A Nanobody Against a GGDEF Domain: Substitutions at the Interface

Target, a GGDEF domain-containing protein from Campylobacterales: MATEFFPLESLHALIAHHIALIDRFDPYASQEFSLLFLKLDNFDNMELKKSIQIIFRDSDIIFNYGDNYIILLPKTDWNGAFELLSGLQEFLDQKLQDSIVTYPDDGESADELLANFKKVVKKSYGIDLKI
Starting binder, a nanobody of 119 residues: QVKLQESGGGLVQPGGSLRLSCASSVPVSNALAAGWYRQAPGKQRELVAGIIRDELIRYADSVKGRFTISRDDAKNTVFLQMNSLTTEDTAVYYCNALQYSHGGSQSYWGQGTQVTVSS

A model of the two together, with the target as the first chain:
């Protein structure tokens, strides 16, 4: 389970670092990762934080965005992220939007990926992410 | 491929009890989540009870205090003990397992078992 939450200020750097690791150690470039935006309503913040830590892997990177979360999912393609989000929607009794982007299809750099992530979250939730 | 097989459904009188079983072809301890859903005629499928990572248990409000979910790793089985049944519990009950591994997540469903509560 995930044990640490990272400050939002580290988001760009951690994405860029993850891309650099893939580029350096996987020269055939088949590895993908996804970013998702997680907005959960009707939960106490401490209960929500514990649930998030239990659900996500130690290798997943969780960023606080106010009362919401941005999550980097290593080795997870768009379909894998969608299936996870769909399962969480039912288990948590939440209506979760498909706010997912996937490296490299949705961007080959941190800047490109985050630009598309902003667009997806704006379309899904009407939220203007400041990232 | 993961296969899930439910059993234990049937006809029962109001106030009675049933125990549903979900046998898995892979270790249930490897799943992120396992649980029970139900669907009554003309209604949407809803979560009844779920276990995440052997730690987090959630029940639908309508079954709290009456139903108990449990997991037996040695038998590779998830159980739903249903007590104090009412006619409103009549539905097809489905077992579900959610895998979340290094390749992403994937959800698996059983074929369902009918539970009918009537006089």
């Amino acid at each position: 389970m995930a044990t640490e939450f990272f400050p939002l200020e580290s988001l760009h750097a951690l994405i860029a670092h993850h891309i650099a690791l893939i580029d350096r150690f996987d020269p055939y470039a088949s590895q993908e990762f996804s970013l998702l935006f997680l907005k959960l309503d009707n939960f106490d913040n401490m209960e929500l934080k514990k649930s998030i830590q239990i659900i996500f892997r130690d290798s997943d990177i969780i960023f606080n965005y106010g009362d919401n979360y941005i999550i980097l999912l290593p080795k997870t393609d768009w379909n894998g992220a969608f299936e996870l989000l769909s399962g969480l929607q039912e288990f948590l009794d939440q209506k979760l939007q498909d706010s997912i982007v996937t490296y490299p299809d949705d961007g080959e750099s941190a800047d490109e990926l985050l630009a598309n992530f902003k667009k997806v979250v704006k379309k899904s939730y009407g939220i203007d992410l400041k990232i | 491929q993961v296969k899930l097989q439910e059993s234990g459904g049937g006809l029962v009188q109001p106030g009675g009890s049933l125990r549903l079983s979900c046998a898995s072809s892979v270790p249930v301890s490897n799943a992120l989540a396992a649980g029970w859903y139900r669907q009554a005629p003309g209604k949407q499928r809803e979560l009844v009870a779920g276990i995440i990572r052997d730690e987090l248990i959630r029940y639908a409000d309508s079954v709290k205090g009456r139903f108990t979910i449990s997991r037996d790793d040695a038998k590779n089985t998830v159980f739903l003990q249903m007590n104090s049944l009412t006619t409103e519990d009549t539905a097809v009950y489905y077992c579900n397992a959610l895998q979340y591994s290094h390749g992403g997540s994937q959800s698996y469903w059983g074929q369902g078992t009918q539970v009918t509560v009537s006089s």

GGDEF domains are best known for making the bacterial signal cyclic di-GMP. All structures and binding outcomes described here were computed, not measured. Residues are numbered sequentially along each chain.

The site on the target combined two helical stretches, one containing E47, L48, S51 and I54 and the other running from G80 to F91, with the loop residues I55, F56, R57, D60, K75 and T76. It offered greasy side chains (I54, I55, L84, L88, F91) beside charged ones (E83, E90, R57, D60, K75). In the starting model, the binder's CDR1 residue L32 lay against the target's I55. In CDR2, I52 contacted F91, L56 contacted S51 and I54, and R53 and R58 hydrogen-bonded to the target's backbone. In CDR3, L98 met G87, Y100 sat among F56, R57, D60 and L84, and S105 met G80 and L84. Each mutant below was compared with the incumbent, the design that had ranked highest up to then.

1. The first mutant carried A33I in CDR1. The old alanine had no steady contact with the target. With isoleucine there, the modelled interaction got stronger, and A33I entered the incumbent. I33 now lay against the target's G87, L88 and F91, while the binder's L98 gained contacts with E83 and L84. The larger hydrophobic side chain probably helped by covering greasy surface that alanine was too small to reach.

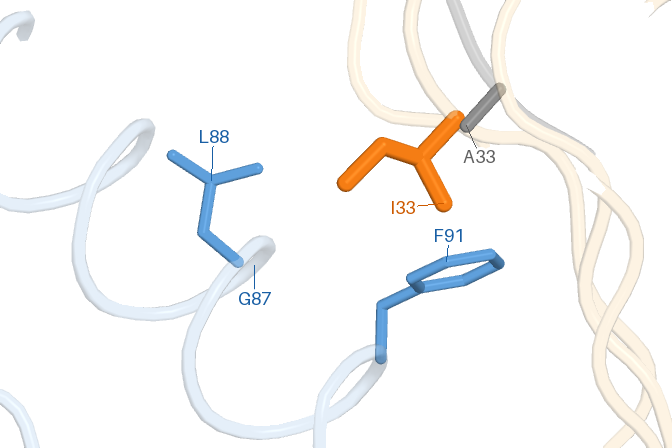
Close-up of A33I, with the old side chain in gray, the new one in orange and the target's G87, L88 and F91 in blue. Only one of the repeated predictions is pictured each time, with dashes for its possible hydrogen bonds; the text counts only contacts that most of the models share.

2. The next mutant joined a CDR2 substitution to one in CDR3, I52L/G103D. I52 had contacted the target's I55 and F91; G103 had only grazed K75. The pair was predicted to stabilize the complex, and both substitutions were carried forward. L52 touched I54 and F91, and D103 formed a salt bridge with K75. Opposite charges plausibly favored the aspartate, but the two contributions were not separated.

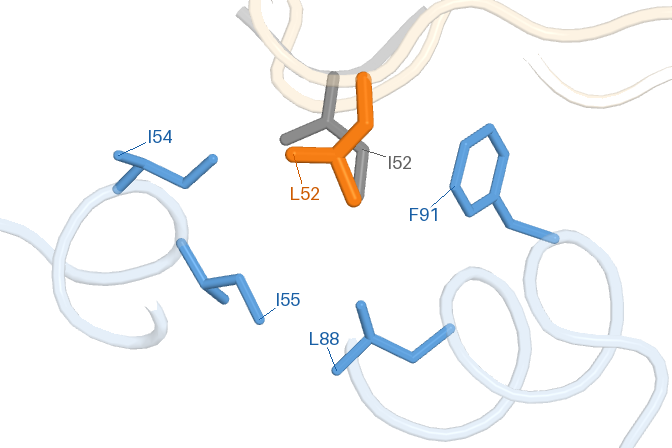
Close-up of I52L, with the target's I54, I55, L88 and F91.

3. E55P/Y100E changed CDR2 and CDR3 together. E55 had rested on the target's I54, while Y100 had contacted F56, R57 and L84 and hydrogen-bonded to D60. This mutant was predicted to bind far more weakly, so the incumbent stood. Its placement on the target could not be modelled reliably, leaving the new contacts unknown. One possible cause was the glutamate, which removed an aromatic ring and put a negative charge near D60.

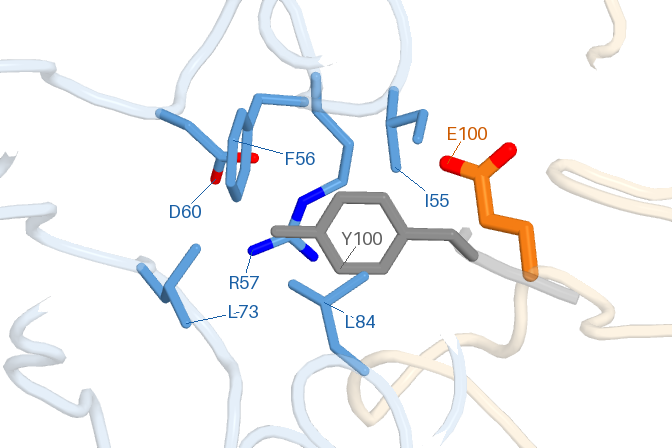
Close-up of Y100E, with the target's I55, F56, R57, D60, L73 and L84.

4. L52G/G104S also paired CDR2 with CDR3. L52 had packed against the target's I54 and F91, and G104 had brushed R57 and K75. The substitutions were predicted to destabilize the complex severely, and the incumbent was kept. No trustworthy interface emerged for the mutant. Glycine has no side chain with which to replace leucine's hydrophobic contacts, a likely part of the loss, though G104S may have contributed.

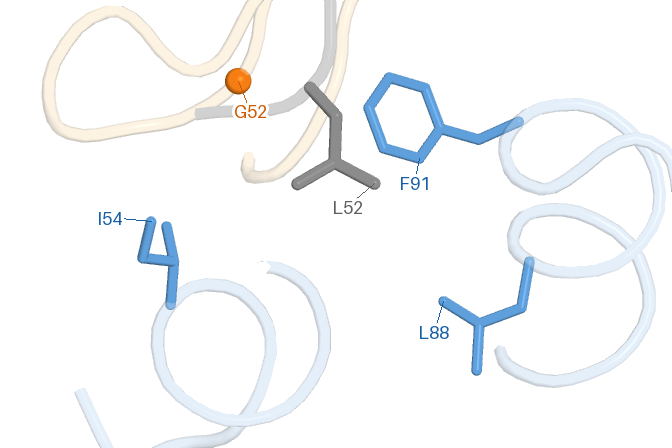
Close-up of L52G, with the target's I54, L88 and F91.

5. In G50W/S107R, two small residues were replaced by large ones. G50 in CDR2 had skimmed the target's F91, and S107 in CDR3 had skimmed E83. The modelled interaction got much weaker, and neither substitution was retained. W50 did contact E90 and F91, and R107 formed a salt bridge with E90, but the binder's L56 lost L48 and R58 lost L92. The bulk of tryptophan may have disturbed its neighbors; the new contacts alone would not have foretold the result.

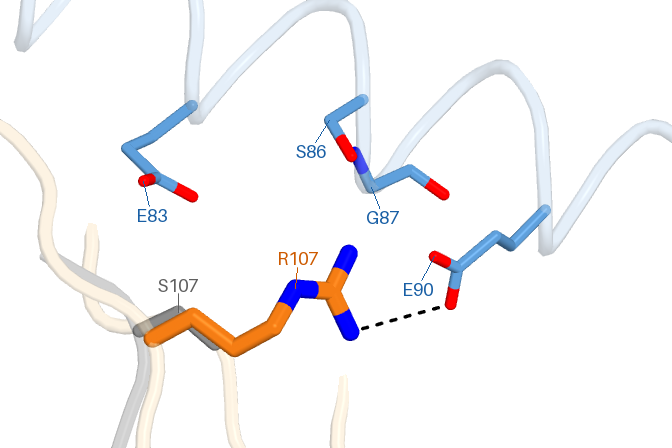
Close-up of S107R, with the target's E83, S86, G87 and E90.

6. R58M tested a single position in CDR2. R58 had hydrogen-bonded to the backbone of the target's F91 and L92 and packed against both residues. Predicted binding was essentially unchanged, and the incumbent kept R58. M58 touched only F91. Its hydrophobic side chain may have made up there for the lost hydrogen bonds.

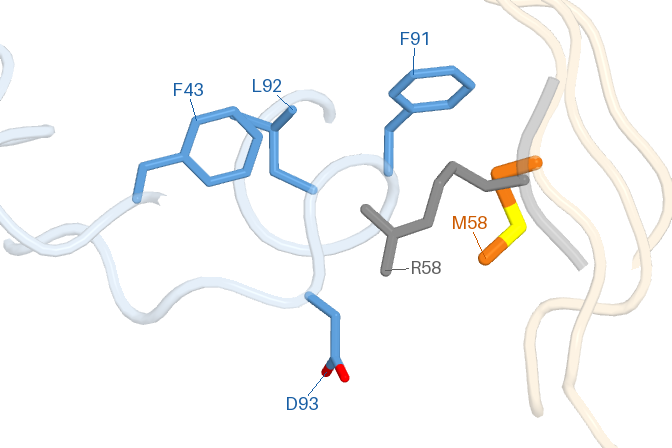
Close-up of R58M, with the target's F43, F91, L92 and D93.

7. L56F/Y100S altered CDR2 and CDR3. L56 had packed against the target's E47, L48 and F91; Y100 had contacted F56, R57 and L84 and hydrogen-bonded to D60. The mutant was predicted to bind more weakly and was set aside. F56 of the binder kept E47 and L48 but exchanged F91 for I54, while S100 merely grazed R57. A new salt bridge between the binder's R45 and the target's E90 did not rescue it. Serine was probably too small to replace tyrosine's contacts, although L56F changed at the same time.

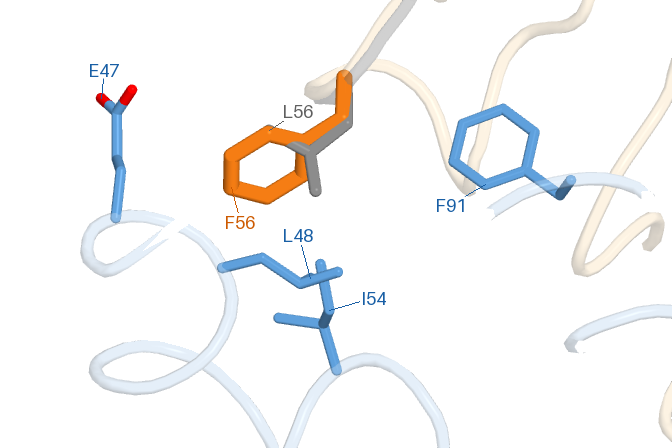
Close-up of L56F, with the target's E47, L48, I54 and F91.

8. L52R was made alone, in CDR2. The leucine had lain against the target's I54 and F91. Arginine was predicted to destabilize the complex greatly, and L52 stayed. R52 still touched I54 and F91 and added a hydrogen bond to S51, but the binder's I33 lost G87 and L88, and R53 lost its packing on I54. Placing a positive charge beside greasy residues was the likely cost.

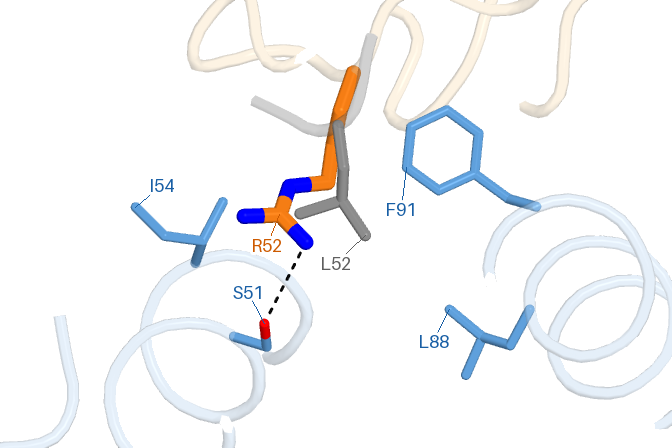
Close-up of L52R, with the target's S51, I54, L88 and F91.

9. R58S/Q99L paired CDR2 with CDR3. R58 had bonded to the backbone of the target's F91 and L92 and packed on both; Q99 had no steady contact. The modelled interaction got stronger, and both substitutions joined the incumbent. S58 kept a hydrogen bond to the backbone of F91 and packed on that residue, giving up L92, while L99 still touched nothing steadily. These contacts do not explain the gain, nor show which substitution supplied it.

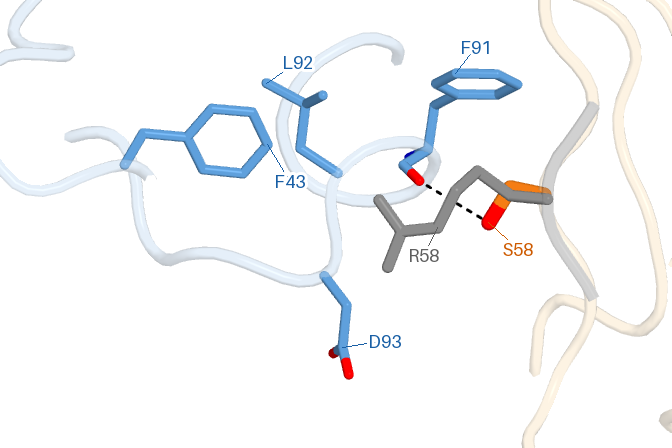
Close-up of R58S, with the target's F43, F91, L92 and D93.

10. L32M/R53Q changed CDR1 and CDR2. L32 had contacted the target's I55, and R53 had hydrogen-bonded to the backbone of I54 and I55 while packing on I54. This mutant was predicted to bind less tightly and was not adopted. M32 reached I55, F56 and L84, but Q53 only grazed I54 and I55. The shorter, uncharged glutamine probably made a poorer substitute for arginine.

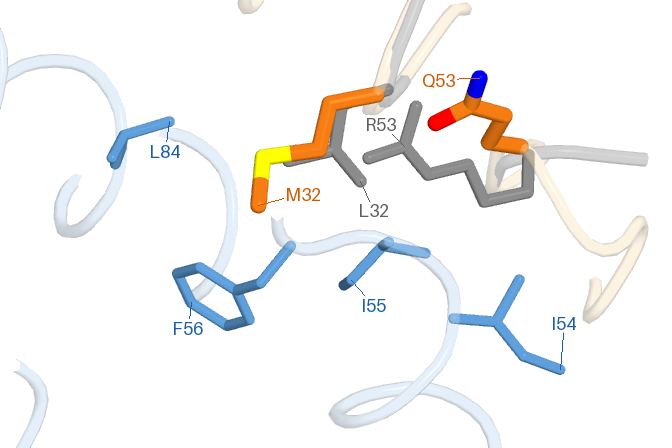
Close-up of L32M/R53Q, with the target's I54, I55, F56 and L84.

11. L56I/L98H replaced a leucine in CDR2 and another in CDR3. L56 had touched the target's E47, L48 and F91, and L98 had touched E83. The pair was predicted to weaken the complex, so the leucines remained. I56 kept its predecessor's contacts and added I54; H98 shifted to S86 and G87, and the binder's S58 lost its hydrogen bond to F91. The more polar histidine may have been the poorer fit, but the pair leaves this open.

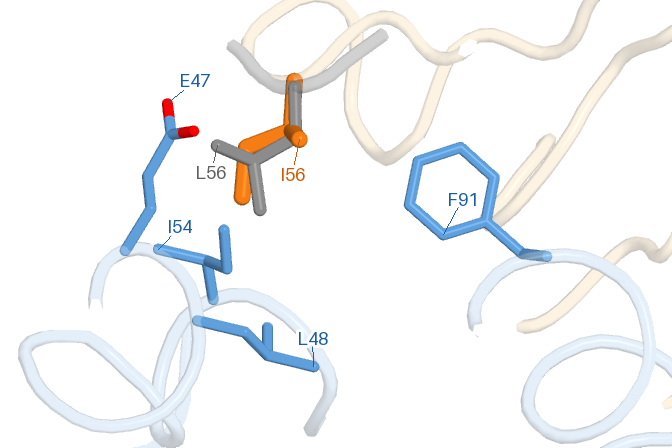
Close-up of L56I, with the target's E47, L48, I54 and F91.

12. E55G/S105L again joined CDR2 and CDR3. E55 had packed on the target's I54, and S105 had hydrogen-bonded to the backbone of G80 and packed on it. The mutant was predicted to bind more tightly and became the incumbent with both substitutions. G55 made no steady contact, while L105 packed against L84. That match of two hydrophobic side chains plausibly helped, though the effect of E55G was not isolated.

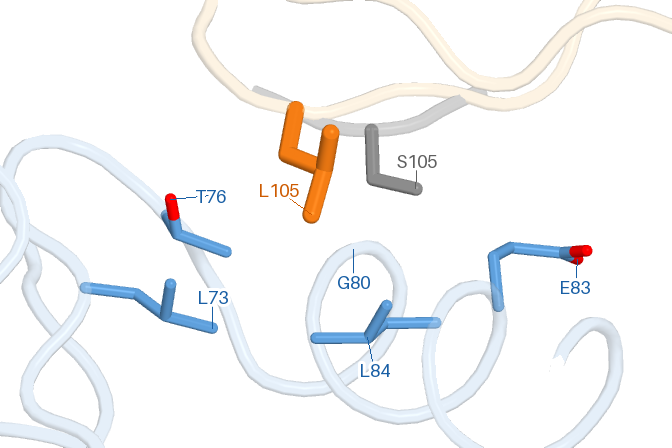
Close-up of S105L, with the target's L73, T76, G80, E83 and L84.

13. D54T/D103P replaced an aspartate in CDR2 and one in CDR3. D54 had hydrogen-bonded to the target's S51 and packed on S51, I54 and I55; D103 by then only grazed K75. The modelled interaction got weaker, and both aspartates stayed. T54 preserved the bond to S51 but lost I55, and P103 brushed K75, T76 and D77. These modest shifts do not settle the cause.

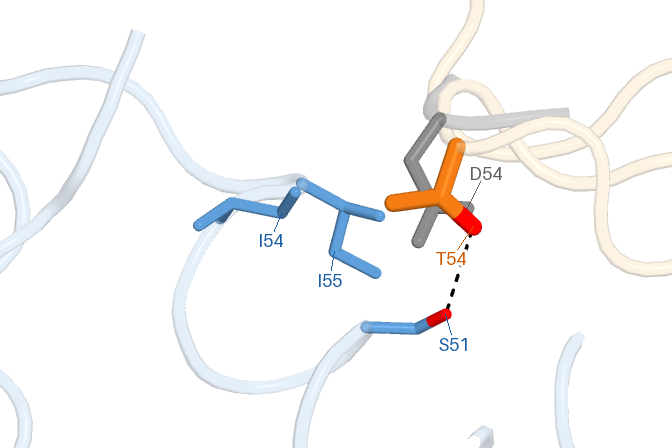
Close-up of D54T, with the target's S51, I54 and I55.

14. S58P/L98F combined CDR2 and CDR3. S58 had hydrogen-bonded to the backbone of the target's F91 and packed on it, and L98 had contacted E83 and L84. Predicted binding fell sharply, and the mutant was dropped. No dependable arrangement was found for it. Proline's side chain cannot supply the hydrogen bond that serine made, one likely factor, but L98F could also have done harm.

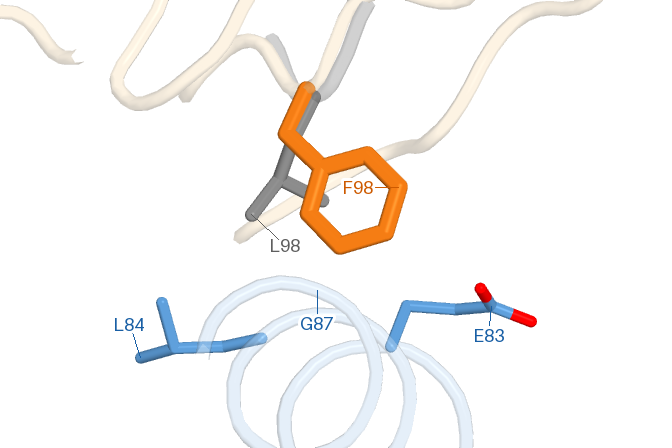
Close-up of L98F, with the variant laid onto the earlier design's pose, and the target's E83, L84 and G87.

15. R53I stood alone in CDR2. R53 had hydrogen-bonded to the backbone of the target's I55 and F56 and packed on I55. Isoleucine was predicted to destabilize the complex strongly, and the arginine was kept. I53 still packed on I55, but its hydrocarbon side chain could form no hydrogen bonds, which probably accounts for much of the loss.

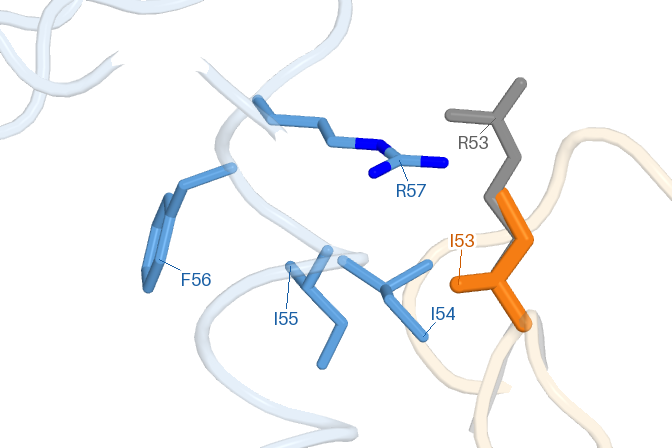
Close-up of R53I, with the target's I54, I55, F56 and R57.

16. L56H/S58R changed two CDR2 positions. L56 had packed on the target's E47, L48 and F91, and S58 had hydrogen-bonded to the backbone of F91 and packed on it. The mutant was predicted to bind more weakly, leaving the incumbent in place. H56 bonded to and packed on S51 alone, while R58 bonded to the backbone of F91 and L92. Polar histidine probably replaced leucine's hydrophobic contacts poorly, though S58R may have shared in the loss.

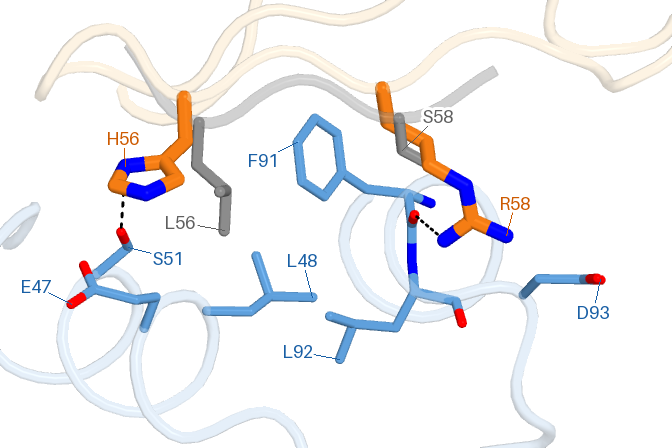
Close-up of L56H/S58R, with the target's E47, L48, S51, F91, L92 and D93.

17. D54E/L56M made smaller changes in CDR2. D54 had hydrogen-bonded to the target's S51 and packed on S51, I54 and I55; L56 had touched E47, L48 and F91. The pair was predicted to destabilize the complex, and neither was accepted. M56 kept its predecessor's contacts and added S51, but E54 touched only I54. The longer glutamate's loss of the bond to S51 offers a tentative explanation.

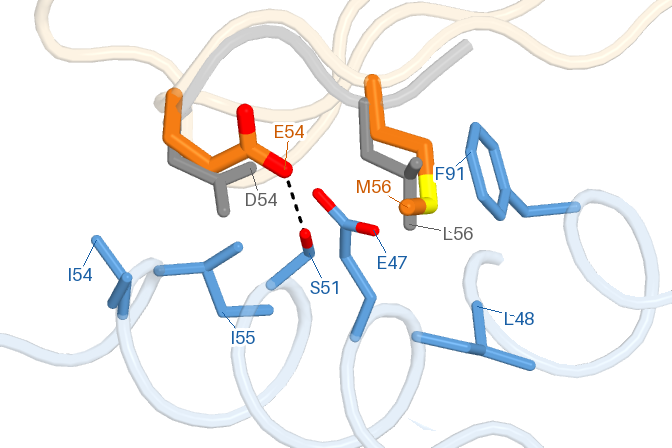
Close-up of D54E/L56M, with the target's E47, L48, S51, I54, I55 and F91.

18. L56T/Y100V altered CDR2 and CDR3. L56 had packed on the target's E47, L48 and F91, while Y100 had contacted R57 and D60 and hydrogen-bonded to D60. The modelled interaction got much weaker, and the incumbent held. The mutant's interface could not be resolved with confidence. Valine lacks both tyrosine's ring and its hydroxyl group, a probable handicap, but L56T was not tested separately.

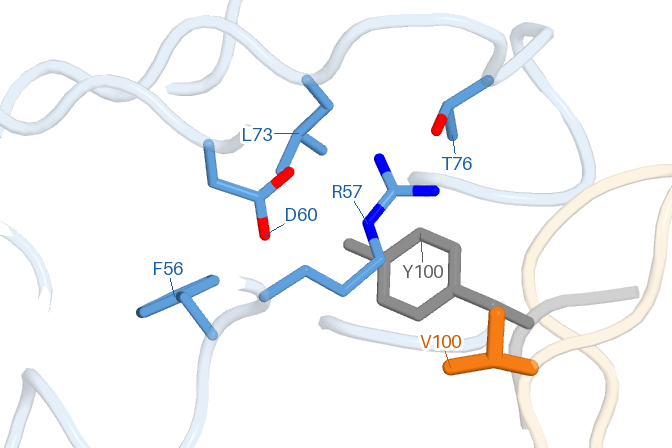
Close-up of Y100V, with the target's F56, R57, D60, L73 and T76.

The overall best design was therefore the mutant from paragraph 12, carrying A33I, I52L, E55G, R58S, Q99L, G103D and S105L. It was predicted to bind far more tightly than the starting nanobody.

Final binder: QVKLQESGGGLVQPGGSLRLSCASSVPVSNALIAGWYRQAPGKQRELVAGILRDGLISYADSVKGRFTISRDDAKNTVFLQMNSLTTEDTAVYYCNALLYSHDGLQSYWGQGTQVTVSS

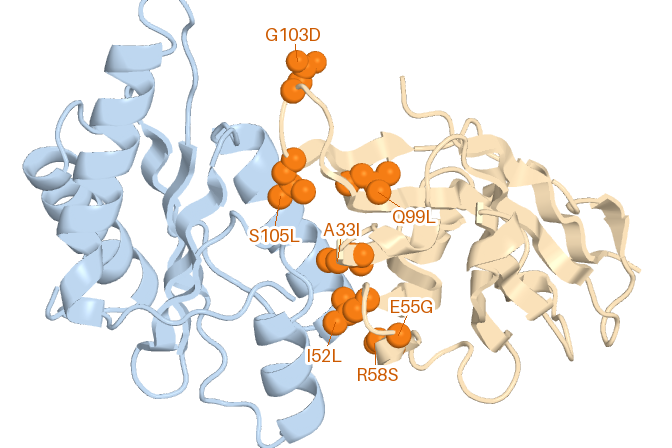
The whole final complex, with the target in pale blue, the binder in pale orange and the side chains that differ from the start as orange spheres.

What this target wants from a binder

The predictions favored a hydrophobic core with polar contacts around it. Position 33 gained from isoleucine against the target's G87, L88 and F91. Position 52 favored leucine near I55 and F91; arginine alone was costly there, and glycine failed in a pair. Leucine at 56 suited E47, L48 and F91: phenylalanine, isoleucine, histidine, methionine and threonine all appeared in weaker mutants, but always with a partner. Leucine at 98 and 105 faced the target's L84, with the benefit at 105 still tied to E55G.

Polar roles were more specific. Arginine at 53 was strongly favored for bonding to the backbone of I55 and F56. Aspartate at 54 suited S51, and tyrosine at 100 suited R57 and D60, though every replacement at these two positions came in a pair. Serine at 58 was acceptable and perhaps better than arginine; methionine merely matched arginine.

The predictions advised against charge at 52 and against losing arginine's hydrogen bonds at 53. They also urged caution with proline at 55 or 58 and tryptophan at 50, each seen only in a poor double mutant. A new contact was no guarantee: R52 and R107 both gained polar partners on the target in mutants predicted to bind far more weakly.